User: Here are a target, a thioredoxin family protein from Pseudomonadota, and a 66-residue minibinder designed against it.

Target: MPLKQFLSTPLLVLFLWSYAGVANAAELLVVEQPNCPYCDRFHAEIAPAYPNTVEGRRAPLRIVQLGDPIENIKPATVTPTFILVDNNQEVDRLVGYPGDDYFWFLIGEMLQKLPQ

Starting design: MSEFIRELEREADFLRDLMIRRGYSSSDVYNLFFEVEGTLGPELAREFREWVRRFVREFARRRRQQ

The predicted pose of the binder on its target:
């Protein structure tokens, strides 16, 4: 009885830690469409480095197409549109690609709205 | 600098203070002005974009001092 209990307890804790470790990161949705010059600029100037930044690790990119329904999120009407999502709720959005320097500035401002 | 932009600059401090009191984020301010830009002709739109970028950076700076 006691030995069986001790062996089960460590395995249960490890299992619960695995399960609890599946916390959803925030996501940065990028709403795009074909033949979108400003989308192309974003992918040339920002997207290659984005996963390796503090911002990119905090809110990984997810590409969606204009017109795709997204639960709890007002549809975009401009491409690209960047939508910060946490717990399936829109936290903030940036309409249009403002260029390299301004993208980092505004995304940085948006990320401050996430819980610490 | 166009007269439209001169008028905006005269009101800039008031607009920033109002938007801060209303709880706007920097992206809220930028997105609002992005809609206004869409109503302007191309030459004025370019001048307006440049003004907005300066406006929003100052907005963000002042908001952090609150």
């Amino acid at each position: 009885m006691p030995l069986k209990q001790f062996l089960s307890t460590p395995l249960l804790v490890l299992f619960l830690w695995s399960y609890a470790g599946v916390a959803n990161a925030a996501e940065l949705l990028v709403v795009e469409q074909p033949n979108c010059p400003y989308c192309d600029r974003f992918h040339a100037e920002i997207a290659p480095a984005y996963p390796n930044t503090v911002e990119g690790r905090r809110a990984p990119l997810r590409i969606v197409q204009l017109g795709d329904p997204i639960e709890n999120i007002k549809p975009a009407t401009v491409t690209p549109t960047f939508i910060l999502v946490d717990n399936n709720q829109e936290v903030d959005r940036l309409v249009g690609y403002p260029g390299d320097d301004y993208f980092w500035f505004l995304i940085g401002e948006m990320l401050q709205k996430l819980p610490q | 600098m166009s007269e439209f932009i001169r008028e905006l600059e005269r009101e800039a401090d008031f607009l920033r203070d109002l938007m801060i009191r209303r709880g706007y984020s920097s992206s809220d301010v930028y997105n609002l002005f992005f809609e206004v830009e869409g109503t302007l002709g191309p030459e004025l739109a370019r001048e307006f974009r440049e003004w907005v970028r300066r406006f929003v950076r100052e907005f963000a700076r002042r908001r952090r001092q609150q």

How does the binder sit?

Model: All structures and binding outcomes here are predictions, with no measured affinities behind them. The binder uses its second and third helices. On the second, Tyr30 lies among the target's Leu94, Pro98, Tyr102 and Leu106, Asn31 hydrogen-bonds to the backbone of the target's Arg93 and Val95, and Phe34 covers Val78, Val95 and Gly96. The binder's Ser25 and Ser27 hydrogen-bond to the target's Asp92, and Ser26 to Glu109.

The third helix runs along a target helix. The binder's Arg53 and Arg57 meet Tyr102, its Val56, Arg57 and Ala60 rest against Phe105, and its Arg64 forms a salt bridge with Glu109.

User: Take each mutation on the best binder so far, the parent sequence. What does Y30F do?

Model: Y30F is expected to reduce affinity sharply. Phenylalanine keeps the target's Leu94, Pro98 and Leu106 but loses Tyr102. The binder's Val56 and Arg57 also leave Phe105, and Ser26 no longer nestles against Glu109. Only a hydroxyl is removed, so a polar group on this ring may help seat the binder.

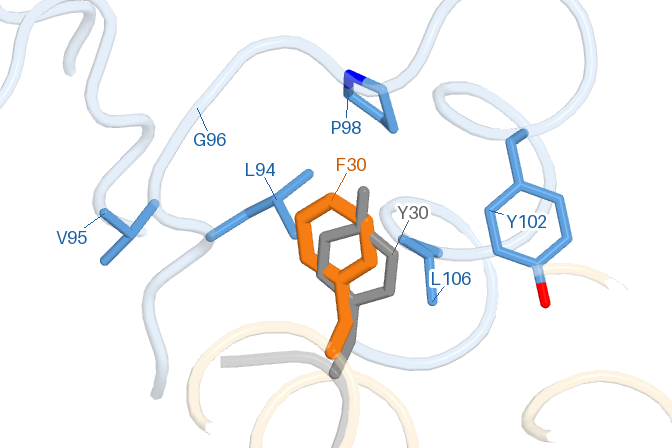
Y30F, with the old side chain in gray, the new one in orange and target residues, including Leu94, Pro98, Tyr102 and Leu106, in blue. Only one of the repeated predictions is pictured each time, with dashes for its possible hydrogen bonds; the discussion ignores those that don't recur across predictions.

User: What about A60K?

Model: With A60K the modelled interaction gets much weaker. Ala60 rests its methyl group against the target's Phe105, whereas the lysine mutant has no reliable placement on the target. A long side chain may not fit where the helices come so close.

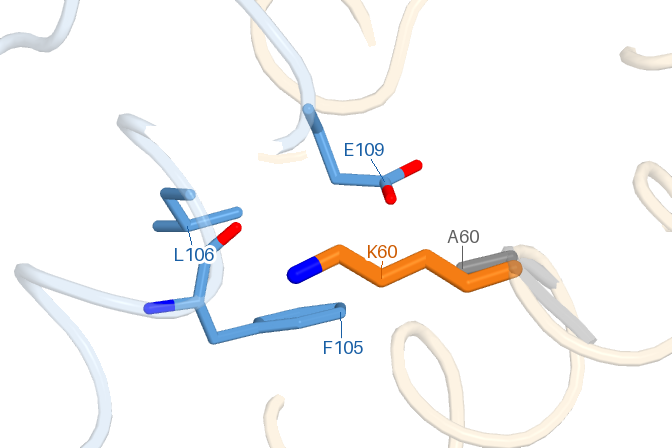
A60K overlaid on the parent's pose, near the target's Phe105, Leu106 and Glu109.

User: And V52L?

Model: V52L comes out far behind in the prediction. Valine and leucine both only graze the target's Tyr102, so the contacts don't explain the loss.

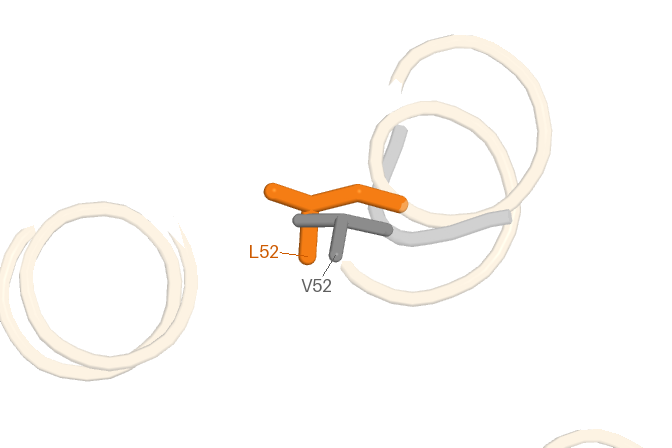
V52L, with no target residue near enough to draw.

User: How does S26D fare?

Model: S26D is predicted to impair binding severely. Ser26 sits against the target's Glu109 and hydrogen-bonds to it, while the mutant finds no dependable binding position. Aspartate would lose the hydroxyl that makes this bond and probably adds repulsion between two negative charges.

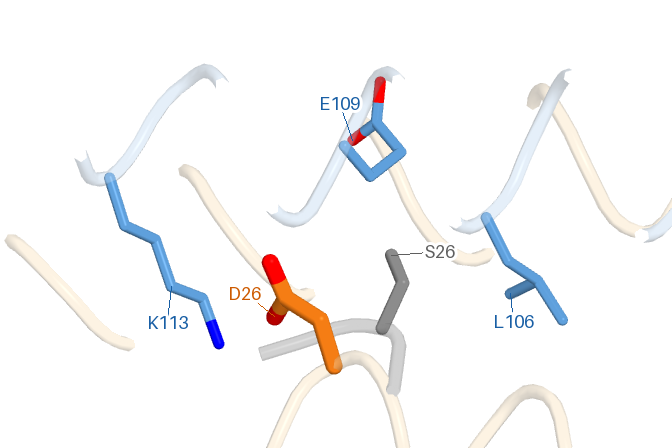
S26D with the target's Leu106, Glu109 and Lys113.

User: What happens with L44K?

Model: The modelled interaction gets weaker with L44K. Neither residue makes lasting contact with the target from this spot in the third helix. Replacing a hydrophobic side chain with a charged one might disturb the binder's own fold, but the interface offers no explanation.

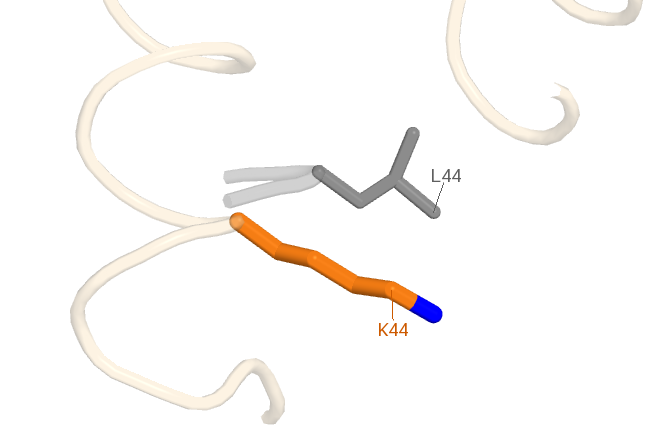
L44K, with no target residue within drawing range.

User: And Y30R?

Model: Y30R is expected to reduce affinity greatly. Tyrosine's ring fits among the target's Leu94, Pro98, Tyr102 and Leu106, but with arginine the complex cannot be placed with confidence. This largely nonpolar site is probably a poor home for a long, charged side chain.

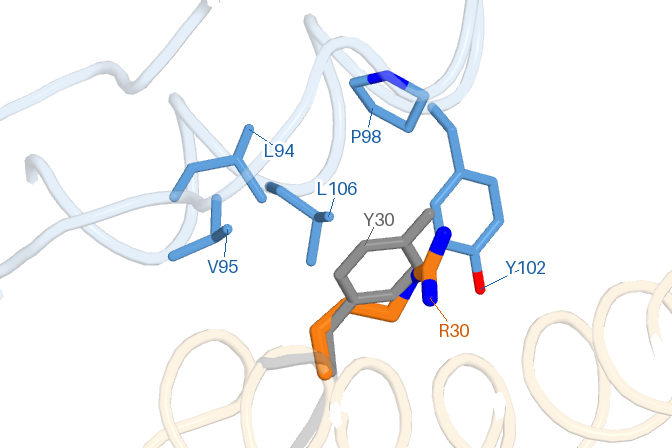
Y30R superimposed on the parent's pose, among the target's Leu94, Pro98, Tyr102 and Leu106.

User: What does A60Q do?

Model: A60Q falls far behind in the prediction. Alanine's contact with the target's Phe105 gives way to an uncertain pose, as it does with lysine. Glutamine is neutral, so charge alone seems not to be the problem.

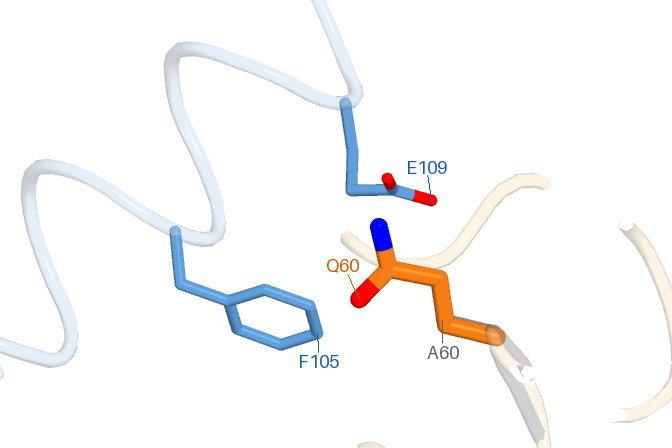
A60Q laid onto the parent's pose, beside the target's Phe105 and Glu109.

User: How about E35A?

Model: E35A is predicted to improve binding. Neither glutamate nor alanine holds a contact with the target, but elsewhere the binder's Arg63 gains a salt bridge to the target's Glu109. Alanine favors helices, and removing a negative charge may suit a target face with several acidic residues, though either effect would be indirect. This mutant becomes the parent sequence.

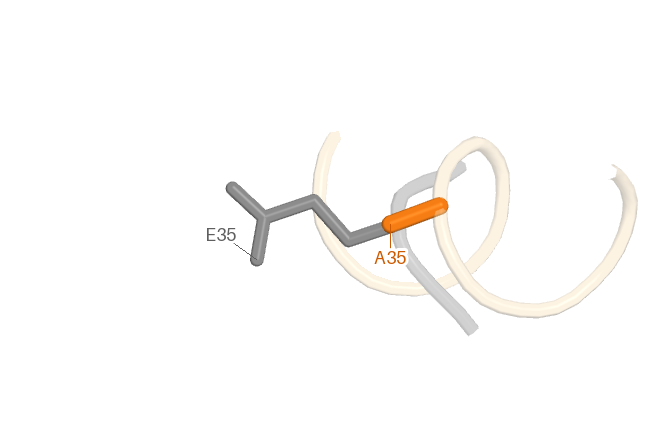
E35A, with no target residue close enough to show.

User: What does Y30H do on that parent?

Model: Y30H comes out ahead in the prediction. Histidine still touches the target's Leu94, Tyr102 and Leu106, giving up Pro98 but adding a hydrogen bond to Tyr102. Meanwhile, Tyr102 loses its hydrogen bond with the backbone of the binder's Arg53 and its contact with Arg57.

Taken with the phenylalanine and arginine mutants, this suggests the site prefers a ring that can both pack and hydrogen-bond. The parent sequence now carries E35A and Y30H.

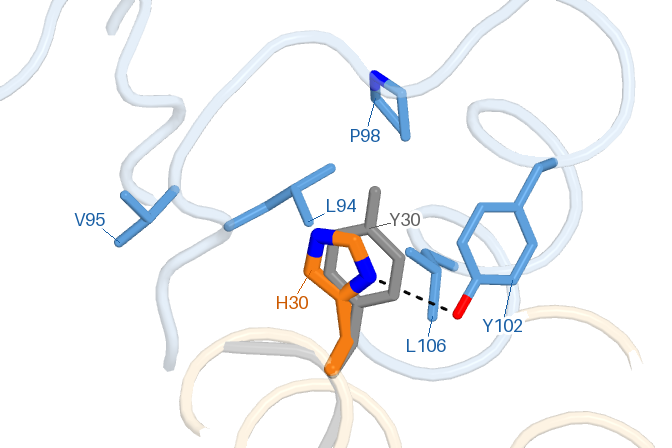
Y30H with the target's Leu94, Val95, Pro98, Tyr102 and Leu106.

User: And R64P?

Model: R64P is expected to reduce affinity. Arginine's salt bridge to the target's Glu109 disappears, and proline makes no steady contact in its place. The binder's Ser26 also sits less snugly against Glu109, although His30 gains a hydrogen bond to the target's Val95 backbone. The lost charge pair is a likely cause, and proline may also distort the end of the helix.

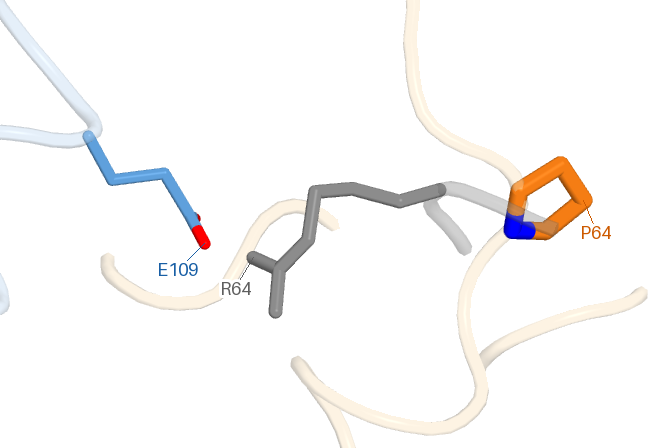
R64P and the target's Glu109.

User: What about V56A?

Model: V56A makes the modelled interaction weaker. In this parent Val56 leans on the target's Tyr102, and alanine does too. The binder's His30, however, trades its hydrogen bond with Tyr102 for bonds to the Val95 and Gly96 backbone and a contact with Pro98, while Ser27 leaves the target's Met110. Valine's extra bulk may help hold the arrangement around Tyr102.

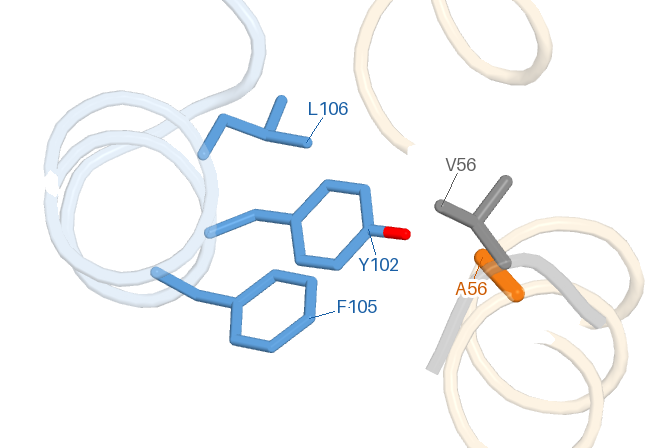
V56A beside the target's Tyr102, Phe105 and Leu106.

User: How does R57S do?

Model: R57S is predicted to impair binding. Arg57 lies against the target's Phe105, while serine keeps no hold on the target. New hydrogen bonds, from the binder's Ser25 to the target's Lys113 and from His30 to the Val95 backbone, don't make up for it. Serine is probably too short to cover the ring.

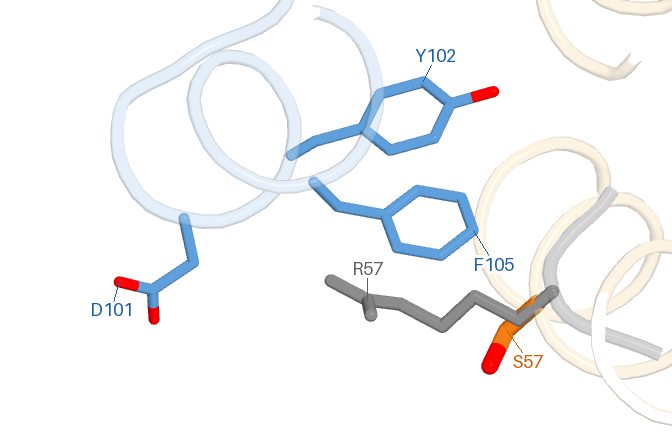
R57S near the target's Asp101, Tyr102 and Phe105.

User: And R57K?

Model: R57K leaves predicted affinity about unchanged. Lysine rests on the target's Phe105 as arginine does, suggesting that a long, positively charged side chain is enough here. The parent sequence keeps Arg57.

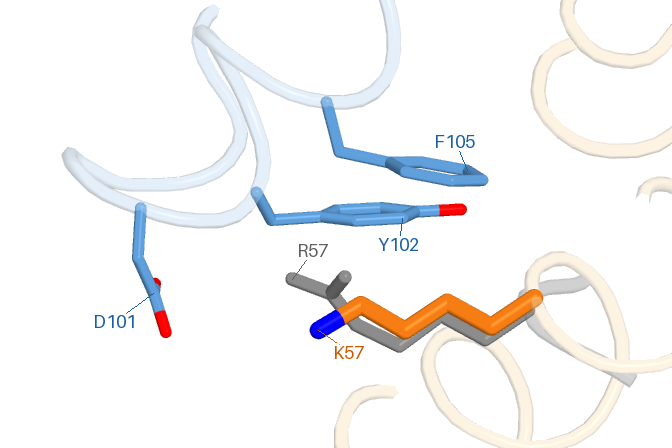
R57K with the target's Asp101, Tyr102 and Phe105.

User: What happens with N31E?

Model: The modelled interaction gets far weaker with N31E. Glutamate still touches the target's Val95 but loses asparagine's hydrogen bonds to the Arg93 and Val95 backbone. The binder's His30 also switches its hydrogen bond from Tyr102 to the Val95 backbone. Asparagine's amide can both donate and accept, which suits the edge of a strand, whereas glutamate is longer and, when charged, only accepts.

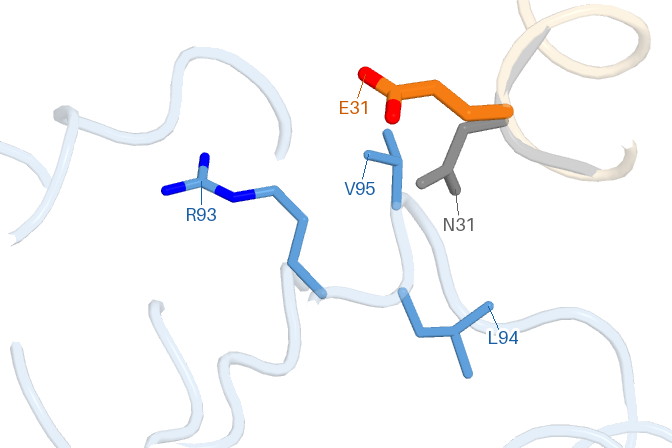
N31E alongside the target's Arg93, Leu94 and Val95.

User: How about A60L?

Model: A60L is expected to reduce affinity substantially. Leucine keeps the contact with the target's Phe105, but the binder's Ser26 and Ser27 lose their packing against Glu109 and Met110. His30 drops its hydrogen bond to Tyr102 and engages Val95, Gly96 and Pro98. Charged, polar and hydrophobic replacements all do badly in the predictions, so size is the likely limit at position 60.

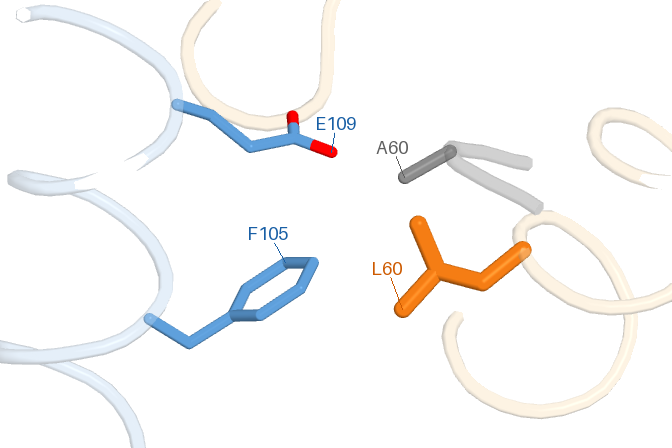
A60L next to the target's Phe105 and Glu109.

User: And F34Y?

Model: F34Y comes out about level in the prediction. Either ring covers the target's Val78, Val95 and Gly96, and the added hydroxyl finds no new partner. The parent sequence keeps Phe34.

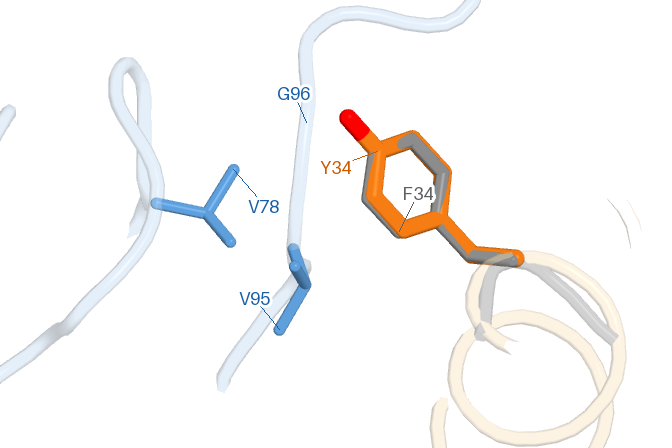
F34Y with the target's Val78, Val95 and Gly96.

User: What does S26I do?

Model: S26I is predicted to impair binding markedly. Isoleucine touches the target's Glu109 but cannot hydrogen-bond to it. The binder's Ser27 leaves Met110, and His30 loses its bond to Tyr102 while gaining contact with Pro98. The binder's Asp28 moves away from the like-charged Asp92, but that relief is not enough. Together with S26D, this points to a small hydrogen-bond donor at position 26.

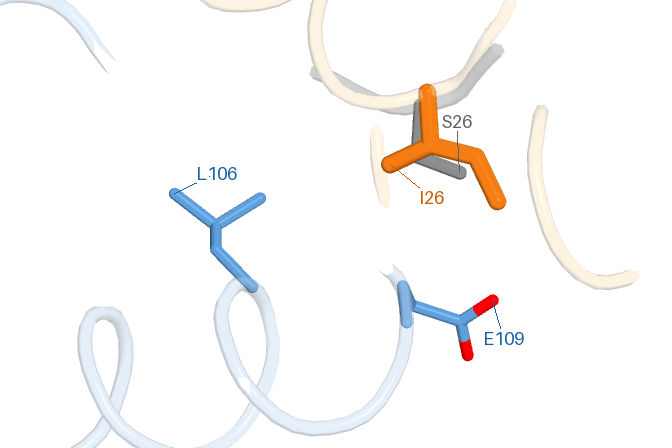
S26I beside the target's Leu106 and Glu109.

User: What about R53P?

Model: R53P is expected to enhance affinity. Proline stays against the target's Tyr102 while giving up arginine's hydrogen bond to the Pro98 backbone. Elsewhere the binder's Ser25 gains a hydrogen bond to the target's Lys113, His30 adds one to the Val95 backbone while keeping its bond to Tyr102, and Ser27 leaves Met110.

Proline usually strains a helix, but here its compact ring may seat well against tyrosine. The new hydrogen bonds can't be the whole explanation, since R57S gains them too. R53P is carried forward.

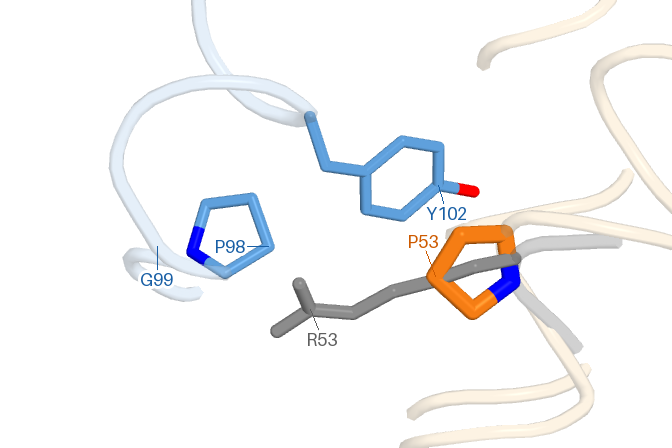
R53P with the target's Pro98, Gly99 and Tyr102.

User: Which design is best overall, and what does this target want?

Model: The best combines Y30H, E35A and R53P. It comes out far ahead of the starting design in the prediction, with a confidently modelled interface.

Final design: MSEFIRELEREADFLRDLMIRRGYSSSDVHNLFFAVEGTLGPELAREFREWVPRFVREFARRRRQQ

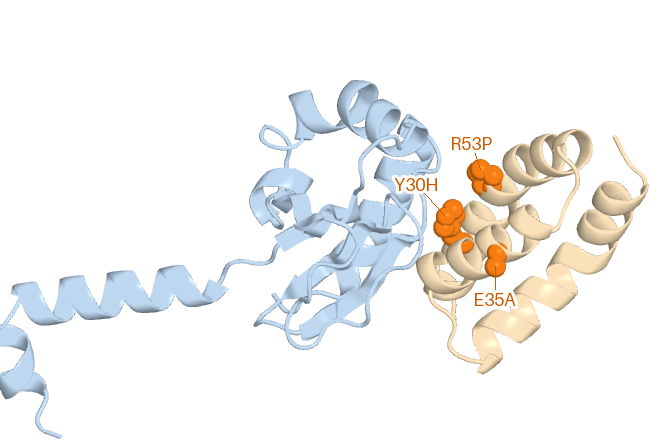
The final complex, with the target in pale blue, the binder in pale orange and the side chains changed from the start as orange spheres.

On the binder's second helix, the predictions favor a small hydrogen-bond donor, Ser26, at the target's Glu109, and a polar ring, His30, among Leu94, Pro98, Tyr102 and Leu106. They also favor the Asn31 amide against the target's strand backbone, and accept either phenylalanine or tyrosine at 34, over Val78, Val95 and Gly96.

On the third helix, they favor Pro53 and Val56 against the target's Tyr102, a long arginine or lysine at 57 and a small alanine at 60 against Phe105, and Arg64 paired with Glu109. Outside the main contacts, they prefer alanine at 35 and keeping Leu44 and Val52.

They disfavor larger side chains at 60, acidic ones at 26 or 31, isoleucine at 26, phenylalanine or arginine at 30, shortening 56 or 57, and proline at 64.